Engineer: The target is a response regulatory domain-containing protein from unclassified Chloroflexota: MTRQALLLFAMKDAEMEPMLARILVIDDEPDMCWVLEHILRPVGYAVTTTTRGAEALQLAAGGSYAVAFVDAKLADLDGLELASMIRQRSPHTAIVLISGYFYKEDRAIAEGLEQNLFAGFIAKPFDLTDVRRMARRAAEQAGVKNNADESYSVGGR

The starting minibinder is: SMIELRQSLYGTLQTLPQVFLQLKIEEKRANGDNEKADEYEKAYDELEKYKDEVQAAIDAGDDDVDDLIDAAEDYIDEAEELLKQ

Folding the sequences together gives this model.
């Protein structure tokens, strides 16, 4: 393969790689990270997962994530506190909190929604539709549309 | 607080097989294996039914929530066995 052919191939790869809306998923349960990744990637998101709050802060500071899904219960950090720290470091990143049932009526969650700390909240148990709908809504609040939105007709959904 | 912990654990335990079934249904439908997809969908519908009953009992403050969670766990176990096939 000639040097010119290699350069043309590299340019073609760069043009074929879509600009995907980026989502960060933070949950200390590896199976939950896997599930959320497999819900979101088929609908056009670039997904990065981590099981650790400390790593999430580094990723958020270094990345351009439209949305972060944050589990309220993490092994190394309080998920509500992590959400606040992510917002401070990446103000354009929309936070979706994932929480067990008893957090549904929690005063801290309600205050976070009112103060725009969270763009949304998902209670467990949740399904595939809950996650996909929330990702789309949160990405829109962050001012970013995913590639799936670009592939829809101009018919205005 | 033990009740709240159990309800929170249930939410996680229910979510995984429920979403795995949905992903399997999508896969089997896309591959034209509608008989297997129907089998997964039946298990998904049973999980949804019991999830709704548990949620209704929690919302009402009913004393039988633990019994309903126990029943739901039987269907969670069945879904997990089906997903291993």

Analyst: Every structure and outcome here comes from computational prediction, with nothing measured in a lab.

Engineer: Would Glu4Gly/Gly11Phe/Thr15Asp make the binder better?

Analyst: Probably not; it looks far worse than the starting design, which remains our reference. On binder helix 1, Thr15 originally lies against target Met32 and Phe126 and hydrogen-bonds to the Phe126 backbone. Gly11 grazes target Lys124 and Pro125, while Glu4 has no lasting contact. The candidate cannot be placed reliably, so a cost from burying aspartate or crowding in phenylalanine is only an inference.

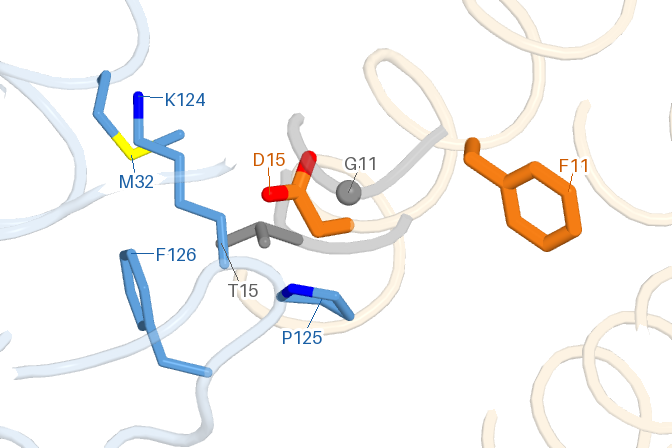
Thr15Asp/Gly11Phe, with old side chains gray, new ones orange, and target Met32, Lys124, Pro125 and Phe126 blue. The close-ups each come from a single predicted structure, whose polar contacts are dashed; some don't hold up in repeat predictions, and the text doesn't count them.

Engineer: How would binding shift with Val19Met/Glu26Asp/Lys51Arg?

Analyst: It is predicted to weaken sharply. In the reference, Val19 nestles against target Val35, Ile39 and Asp127, Glu26 forms a salt bridge with target Arg132, and Lys51 on helix 2 meets target Pro125. Methionine may be too long, or aspartate too short, but no dependable arrangement emerges to tell.

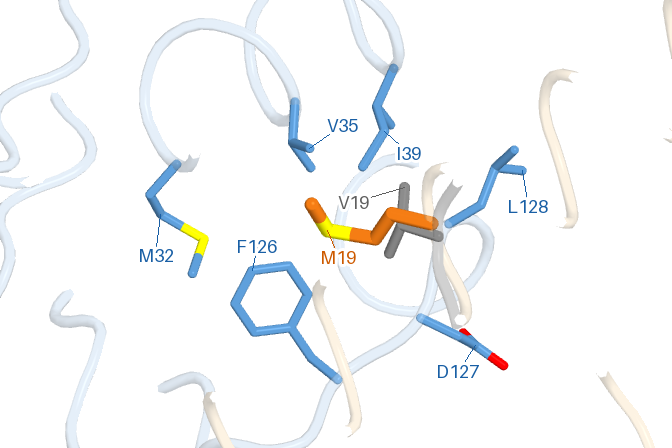
Val19Met overlaid on the reference pose, near target Val35, Ile39 and Asp127.

Engineer: Would Thr12Asp/Thr15Val/Gln22Leu/Ile58Val be a gain or a loss?

Analyst: A large predicted loss, with the binder's placement uncertain. In the reference, Thr12 hydrogen-bonds to target Lys124, Thr15 and Gln22 bond to the target backbone at Phe126 and Leu128, and Ile58 touches target Tyr101. Valine and leucine side chains cannot make those backbone bonds, which may contribute.

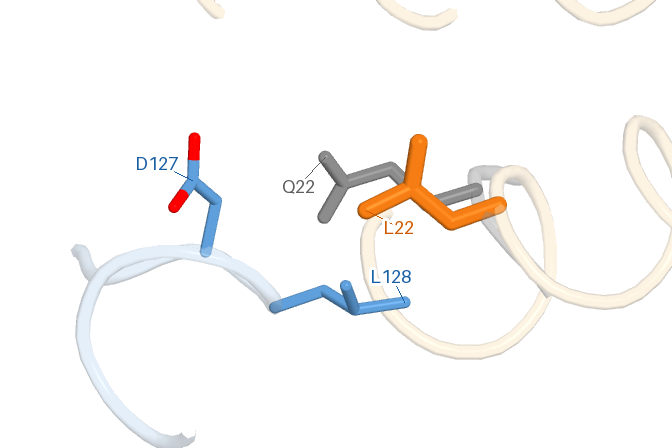
Gln22Leu superimposed on the reference pose, beside target Asp127 and Leu128.

Engineer: Does Ser8Glu/Thr15Tyr/Ile58Val outperform the reference?

Analyst: No, it is predicted to underperform, and the binder shifts. Tyr15 only brushes target Pro125, giving up threonine's hold on target Met32 and Phe126, perhaps because the ring cannot fit there. Val58 no longer reaches target Tyr101, and Glu8 loses serine's faint touch on target Gly100.

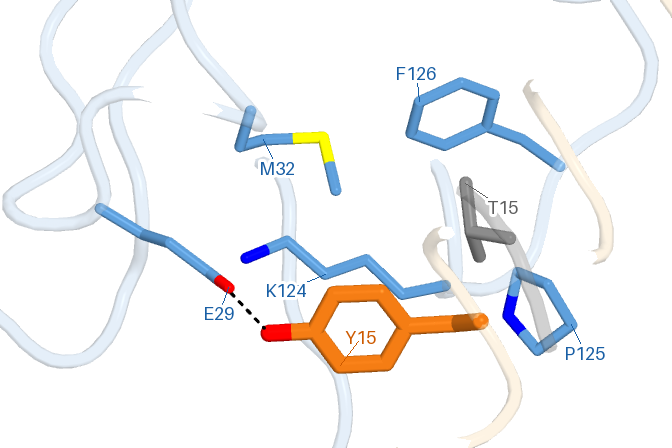
Thr15Tyr among target Met32, Pro125 and Phe126.

Engineer: Would Gln55Leu improve the binder?

Analyst: Probably, yes, and this candidate becomes the reference. Both side chains rest on target Tyr101 from helix 2, but nonpolar leucine plausibly suits the aromatic ring better than an amide does. Elsewhere, binder Glu4, Tyr10 and Asp59 gain contact with target Phe102, Pro125 and Tyr101, respectively.

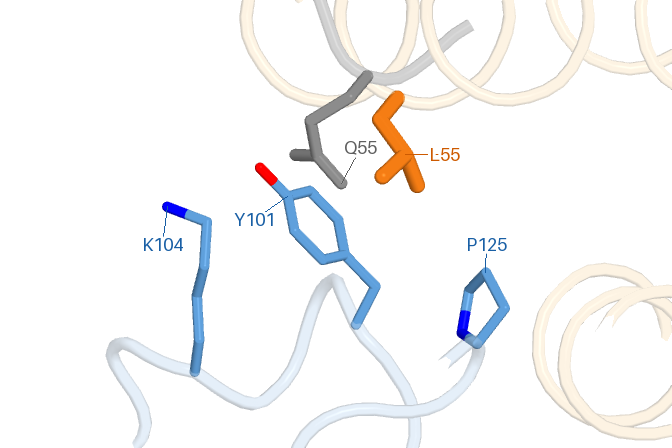
Gln55Leu with target Tyr101, Lys104 and Pro125.

Engineer: What happens to binding with Thr15Ile/Leu16Ile/Phe20Lys?

Analyst: It is expected to weaken greatly. Ile15 adds target Val35 to its neighbors but lacks the bond to the target's Phe126 backbone. Position 16 loses target Met32, and position 20 keeps only target Trp34. The binder moves, and its Gln18 also loses a bond to that backbone. This candidate alone cannot show which mutation is responsible.

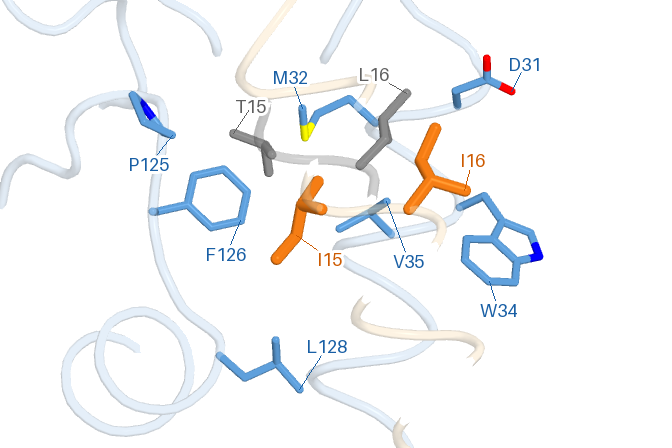
Thr15Ile/Leu16Ile near target Asp31, Met32, Val35 and Phe126.

Engineer: Is Thr15Ile alone a gain or a loss?

Analyst: A heavy loss in the prediction. Isoleucine still touches target Met32, but trades target Phe126 for Lys124 and Pro125 as the binder shifts. Neither binder position 15 nor Gln18 now bonds to the Phe126 backbone. Threonine's small size and hydroxyl seem to keep the helix in register, which extra hydrophobic bulk cannot do.

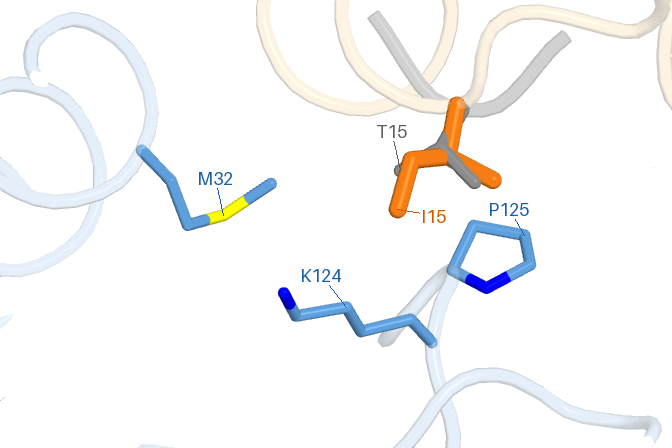
Thr15Ile with the old binder overlaid on the new pose, beside target Met32, Lys124 and Pro125.

Engineer: Does Glu4Ala/Gly11Glu/Leu16Phe/Asp59Thr beat the reference?

Analyst: No, it is modelled as far worse. Ala4 gives up target Phe102 and Tyr103, while Thr59 loses a hydrogen bond to target Tyr101 and a salt bridge to target Lys104. Phe16 keeps leucine's partners, and Glu11 gains contacts, including a bond to the target's Tyr101 backbone. Those gains apparently cannot offset the losses.

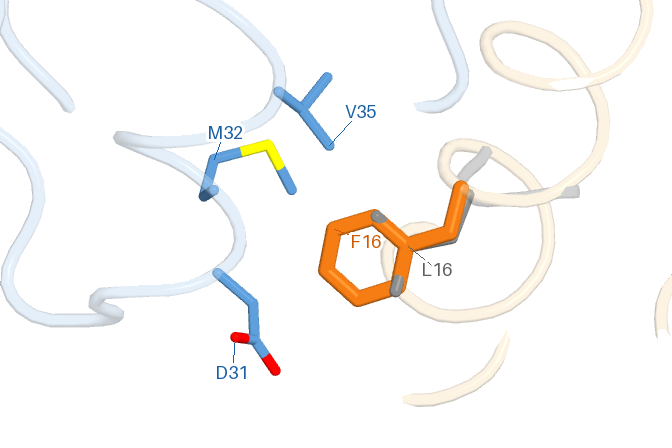
Leu16Phe with the old binder superimposed on the new pose, near target Asp31, Met32 and Val35.

Engineer: Would Gly11Ser/Leu16Glu/Gln22Leu make a better binder?

Analyst: Probably not; it looks much worse and finds no convincing placement. Leu16 normally sits against target Asp31, Met32 and Val35, where glutamate would face a like charge and nonpolar neighbors. Leu22 would forfeit the bond to the target's Leu128 backbone, and Ser11 adds bulk near target Lys124. Any of these might contribute.

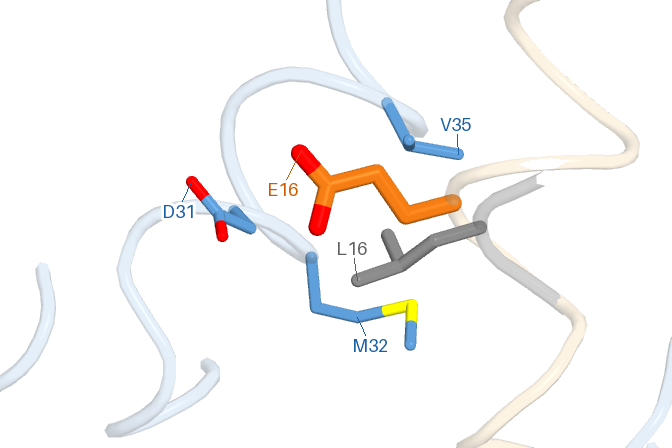
Leu16Glu overlaid on the reference pose, with target Asp31, Met32 and Val35.

Engineer: How would binding respond to Gln14Asn/Gln22Ser/Leu55Val?

Analyst: The prediction has it weakening a great deal. Each side chain gets shorter: Asn14 loses target Pro125, Val55 loses target Tyr101, and Ser22 touches target Leu128 without bonding to its backbone. The binder also changes position. Reach seems to matter, though the individual costs cannot be separated.

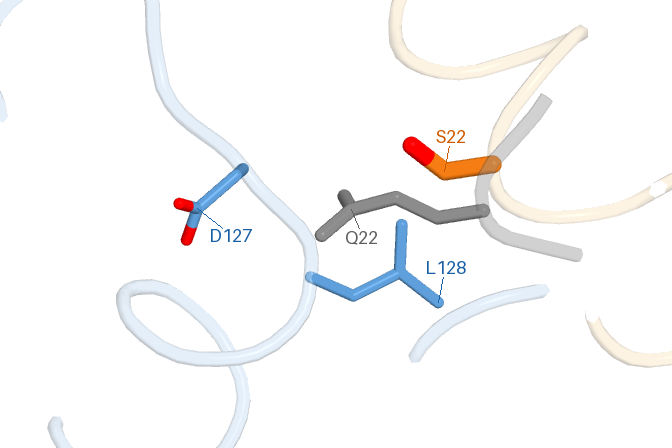
Gln22Ser beside target Asp127 and Leu128.

Engineer: Would Leu23Phe/Glu26Arg/Leu55Met bring a gain or a loss?

Analyst: A large computed loss, without a trustworthy bound structure. In the reference, Leu23 meets target His38, Leu55 meets target Tyr101, and Glu26 pairs with target Arg132. Arginine at 26 would replace that attraction with repulsion, a plausible cause that this candidate does not isolate.

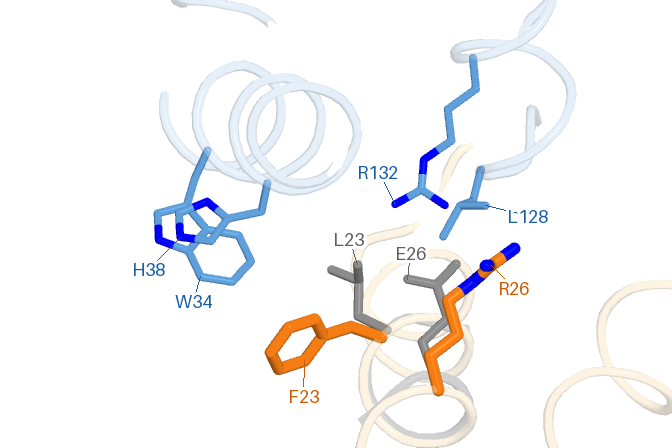
Leu23Phe/Glu26Arg placed on the reference pose, near target Trp34, His38, Leu128 and Arg132.

Engineer: Does Gln7Ile/Thr12Ser/Glu80Asp outperform the reference?

Analyst: Yes, it is predicted to, and all these mutations carry forward. Ile7 keeps glutamine's contact with target Phe102 and may offer the ring a better nonpolar partner. Position 12 exchanges contact with target Met32 for a hydrogen bond to target Glu29. Position 80, on helix 3, has no persistent target contact either way.

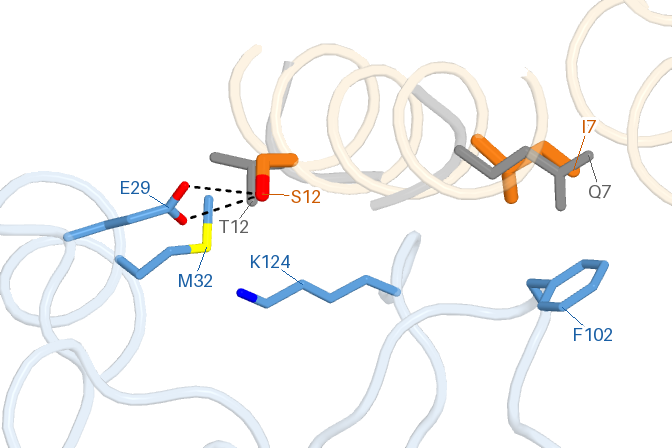
Thr12Ser/Gln7Ile with target Glu29, Met32, Phe102 and Lys124.

Engineer: Would Tyr10Thr/Gln14Met/Gln18Asn/Phe20Tyr make the binder better?

Analyst: Probably not; it looks worse. Thr10 loses target Pro125, and Asn18, a carbon shorter than glutamine, loses the bond to the target's Phe126 backbone. Met14 and Tyr20 retain their predecessors' partners, so the shortened side chains are the likelier causes. Binder Tyr44 and Asp59 also lose polar links to target Asp127 and Lys104.

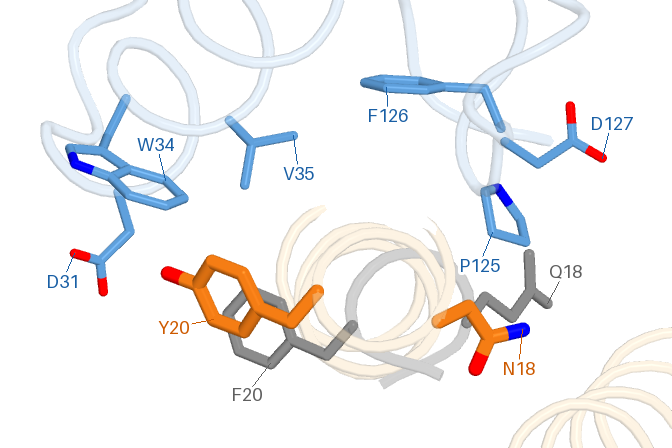
Phe20Tyr/Gln18Asn near target Trp34, Val35 and Phe126.

Engineer: How would binding shift with Ile7Arg/Leu55Met/Ile58Leu/Asp59Asn?

Analyst: It is predicted to fall steeply. Binder positions 55, 58 and 59 all let go of target Tyr101, and neutral Asn59 lacks the salt bridge to target Lys104. Arg7 and Asn59 form hydrogen bonds to target Tyr103, and Arg7 also bonds to the Tyr101 backbone, but these seem poor substitutes for helix 2's packing.

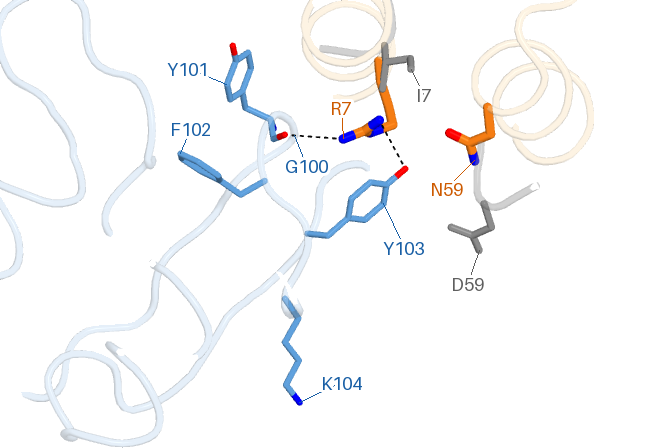
Ile7Arg/Asp59Asn beside target Tyr101, Phe102, Tyr103 and Lys104.

Engineer: Is Tyr10Trp/Gln14Trp/Leu16Ile/Phe20Lys a gain or a loss?

Analyst: A predicted gain, making this the reference. Both tryptophans keep contact with target Pro125, and their broad rings may cover proline better. Ile16 touches target Val35 as well as Asp31, Lys20 keeps target Trp34 but loses Val35, and binder Ser12 adds a bond to target Lys124. Leu16Ile/Phe20Lys also appears in the earlier, much poorer candidate with Thr15Ile, so a losing combination can contain acceptable mutations.

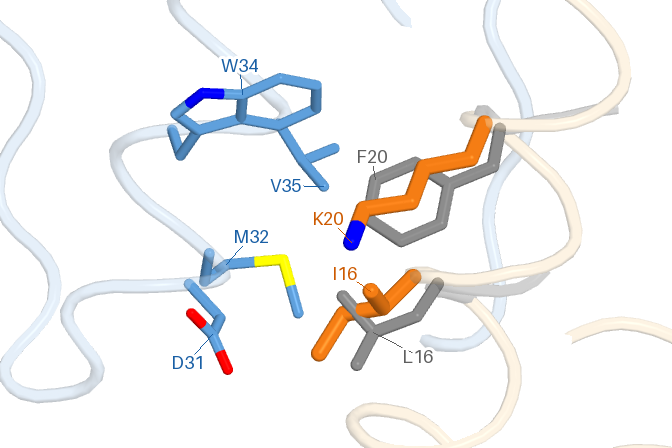
Leu16Ile/Phe20Lys with target Asp31, Met32, Trp34 and Val35.

Engineer: Does Thr15Leu do better than the reference?

Analyst: No, it falls far behind in the prediction. Leucine adds contact with target Val35 and Pro125 but cannot bond to the target's Phe126 backbone. The binder shifts, and its Trp14 comes off Pro125. As with isoleucine, more nonpolar contact apparently fails to replace a small, well-placed hydroxyl.

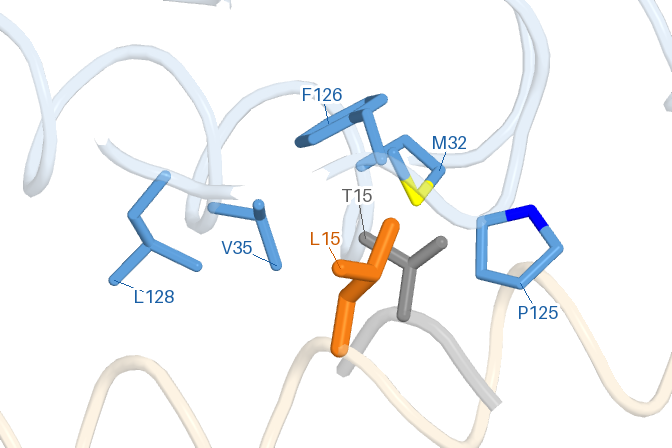
Thr15Leu among target Met32, Val35, Pro125 and Phe126.

Engineer: Would Ser12Thr/Gln22Arg/Leu23Ile/Leu55Val improve the binder?

Analyst: Probably not; it looks worse. Arg22 still touches target Leu128 but loses the backbone bond and contact with target Asp127. Ile23 loses Leu128, and Thr12 meets target Glu29 without a hydrogen bond. Val55 keeps target Tyr101 this time, though binder Asp59 loses its salt bridge. A looser hold around Leu128 may contribute.

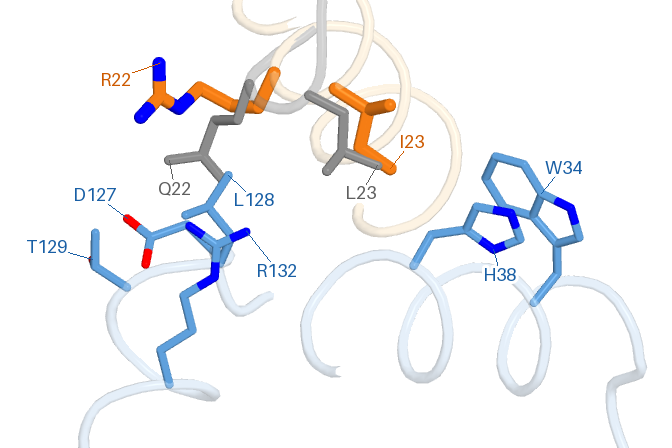
Leu23Ile/Gln22Arg near target Trp34, His38, Asp127 and Leu128.

Engineer: How would binding change with Gly11Ala?

Analyst: It is expected to stay about the same, so the reference keeps glycine. The added methyl rests on target Lys124, while binder Glu4 and Ser12 lose bonds to target Tyr103 and Glu29, and Trp14 loses target Pro125. The contacts alone do not explain the even outcome.

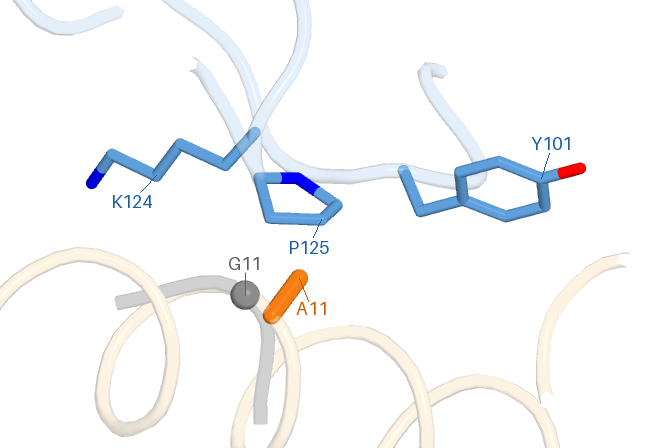
Gly11Ala beside target Tyr101, Lys124 and Pro125.

Engineer: Which design is best overall?

Analyst: The one carrying Gln7Ile/Tyr10Trp/Thr12Ser/Gln14Trp/Leu16Ile/Phe20Lys/Gln55Leu/Glu80Asp, predicted to be far better than the start, with a confidently modelled interface: SMIELRISLWGSLWTIPQVKLQLKIEEKRANGDNEKADEYEKAYDELEKYKDEVLAAIDAGDDDVDDLIDAAEDYIDEADELLKQ

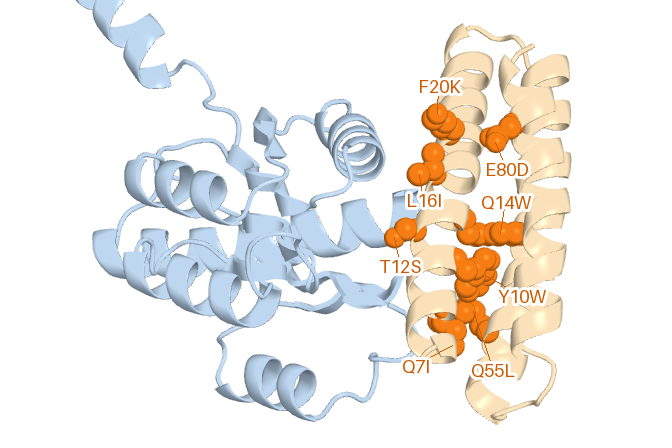
The final complex, with the target pale blue, the binder pale orange and side chains that differ from the start as orange spheres.

Engineer: What does this target want from a binder?

Analyst: The predictions favor polar side chains that reach the target backbone: binder Thr15 and Gln18 for Phe126, and binder Gln22 for Leu128. Thr15 has the firmest evidence, since isoleucine or leucine alone is very costly there.

Around those bonds, they favor nonpolar cover. Binder Leu55 and Ile58 lie on target Tyr101, with Gln55Leu the only improvement isolated. Support for Ile7 on target Phe102 and tryptophans at 10 and 14 on target Pro125 comes from combinations. Binder Ile16, Val19 and Leu23 line the target helix running through Val35 and His38.

The favored design also keeps complementary charges, binder Glu26 with target Arg132 and binder Asp59 with target Lys104. Hydrogen bonds join binder Ser12 to target Glu29 and Lys124, Glu4 to target Tyr103, and Tyr44 to target Asp127.

The predictions argue against trading the backbone bonds for bulk. More tentatively, they disfavor shortening the side chains that reach target Pro125, Phe126 or Tyr101, and placing like charges beside target Asp31 or Arg132.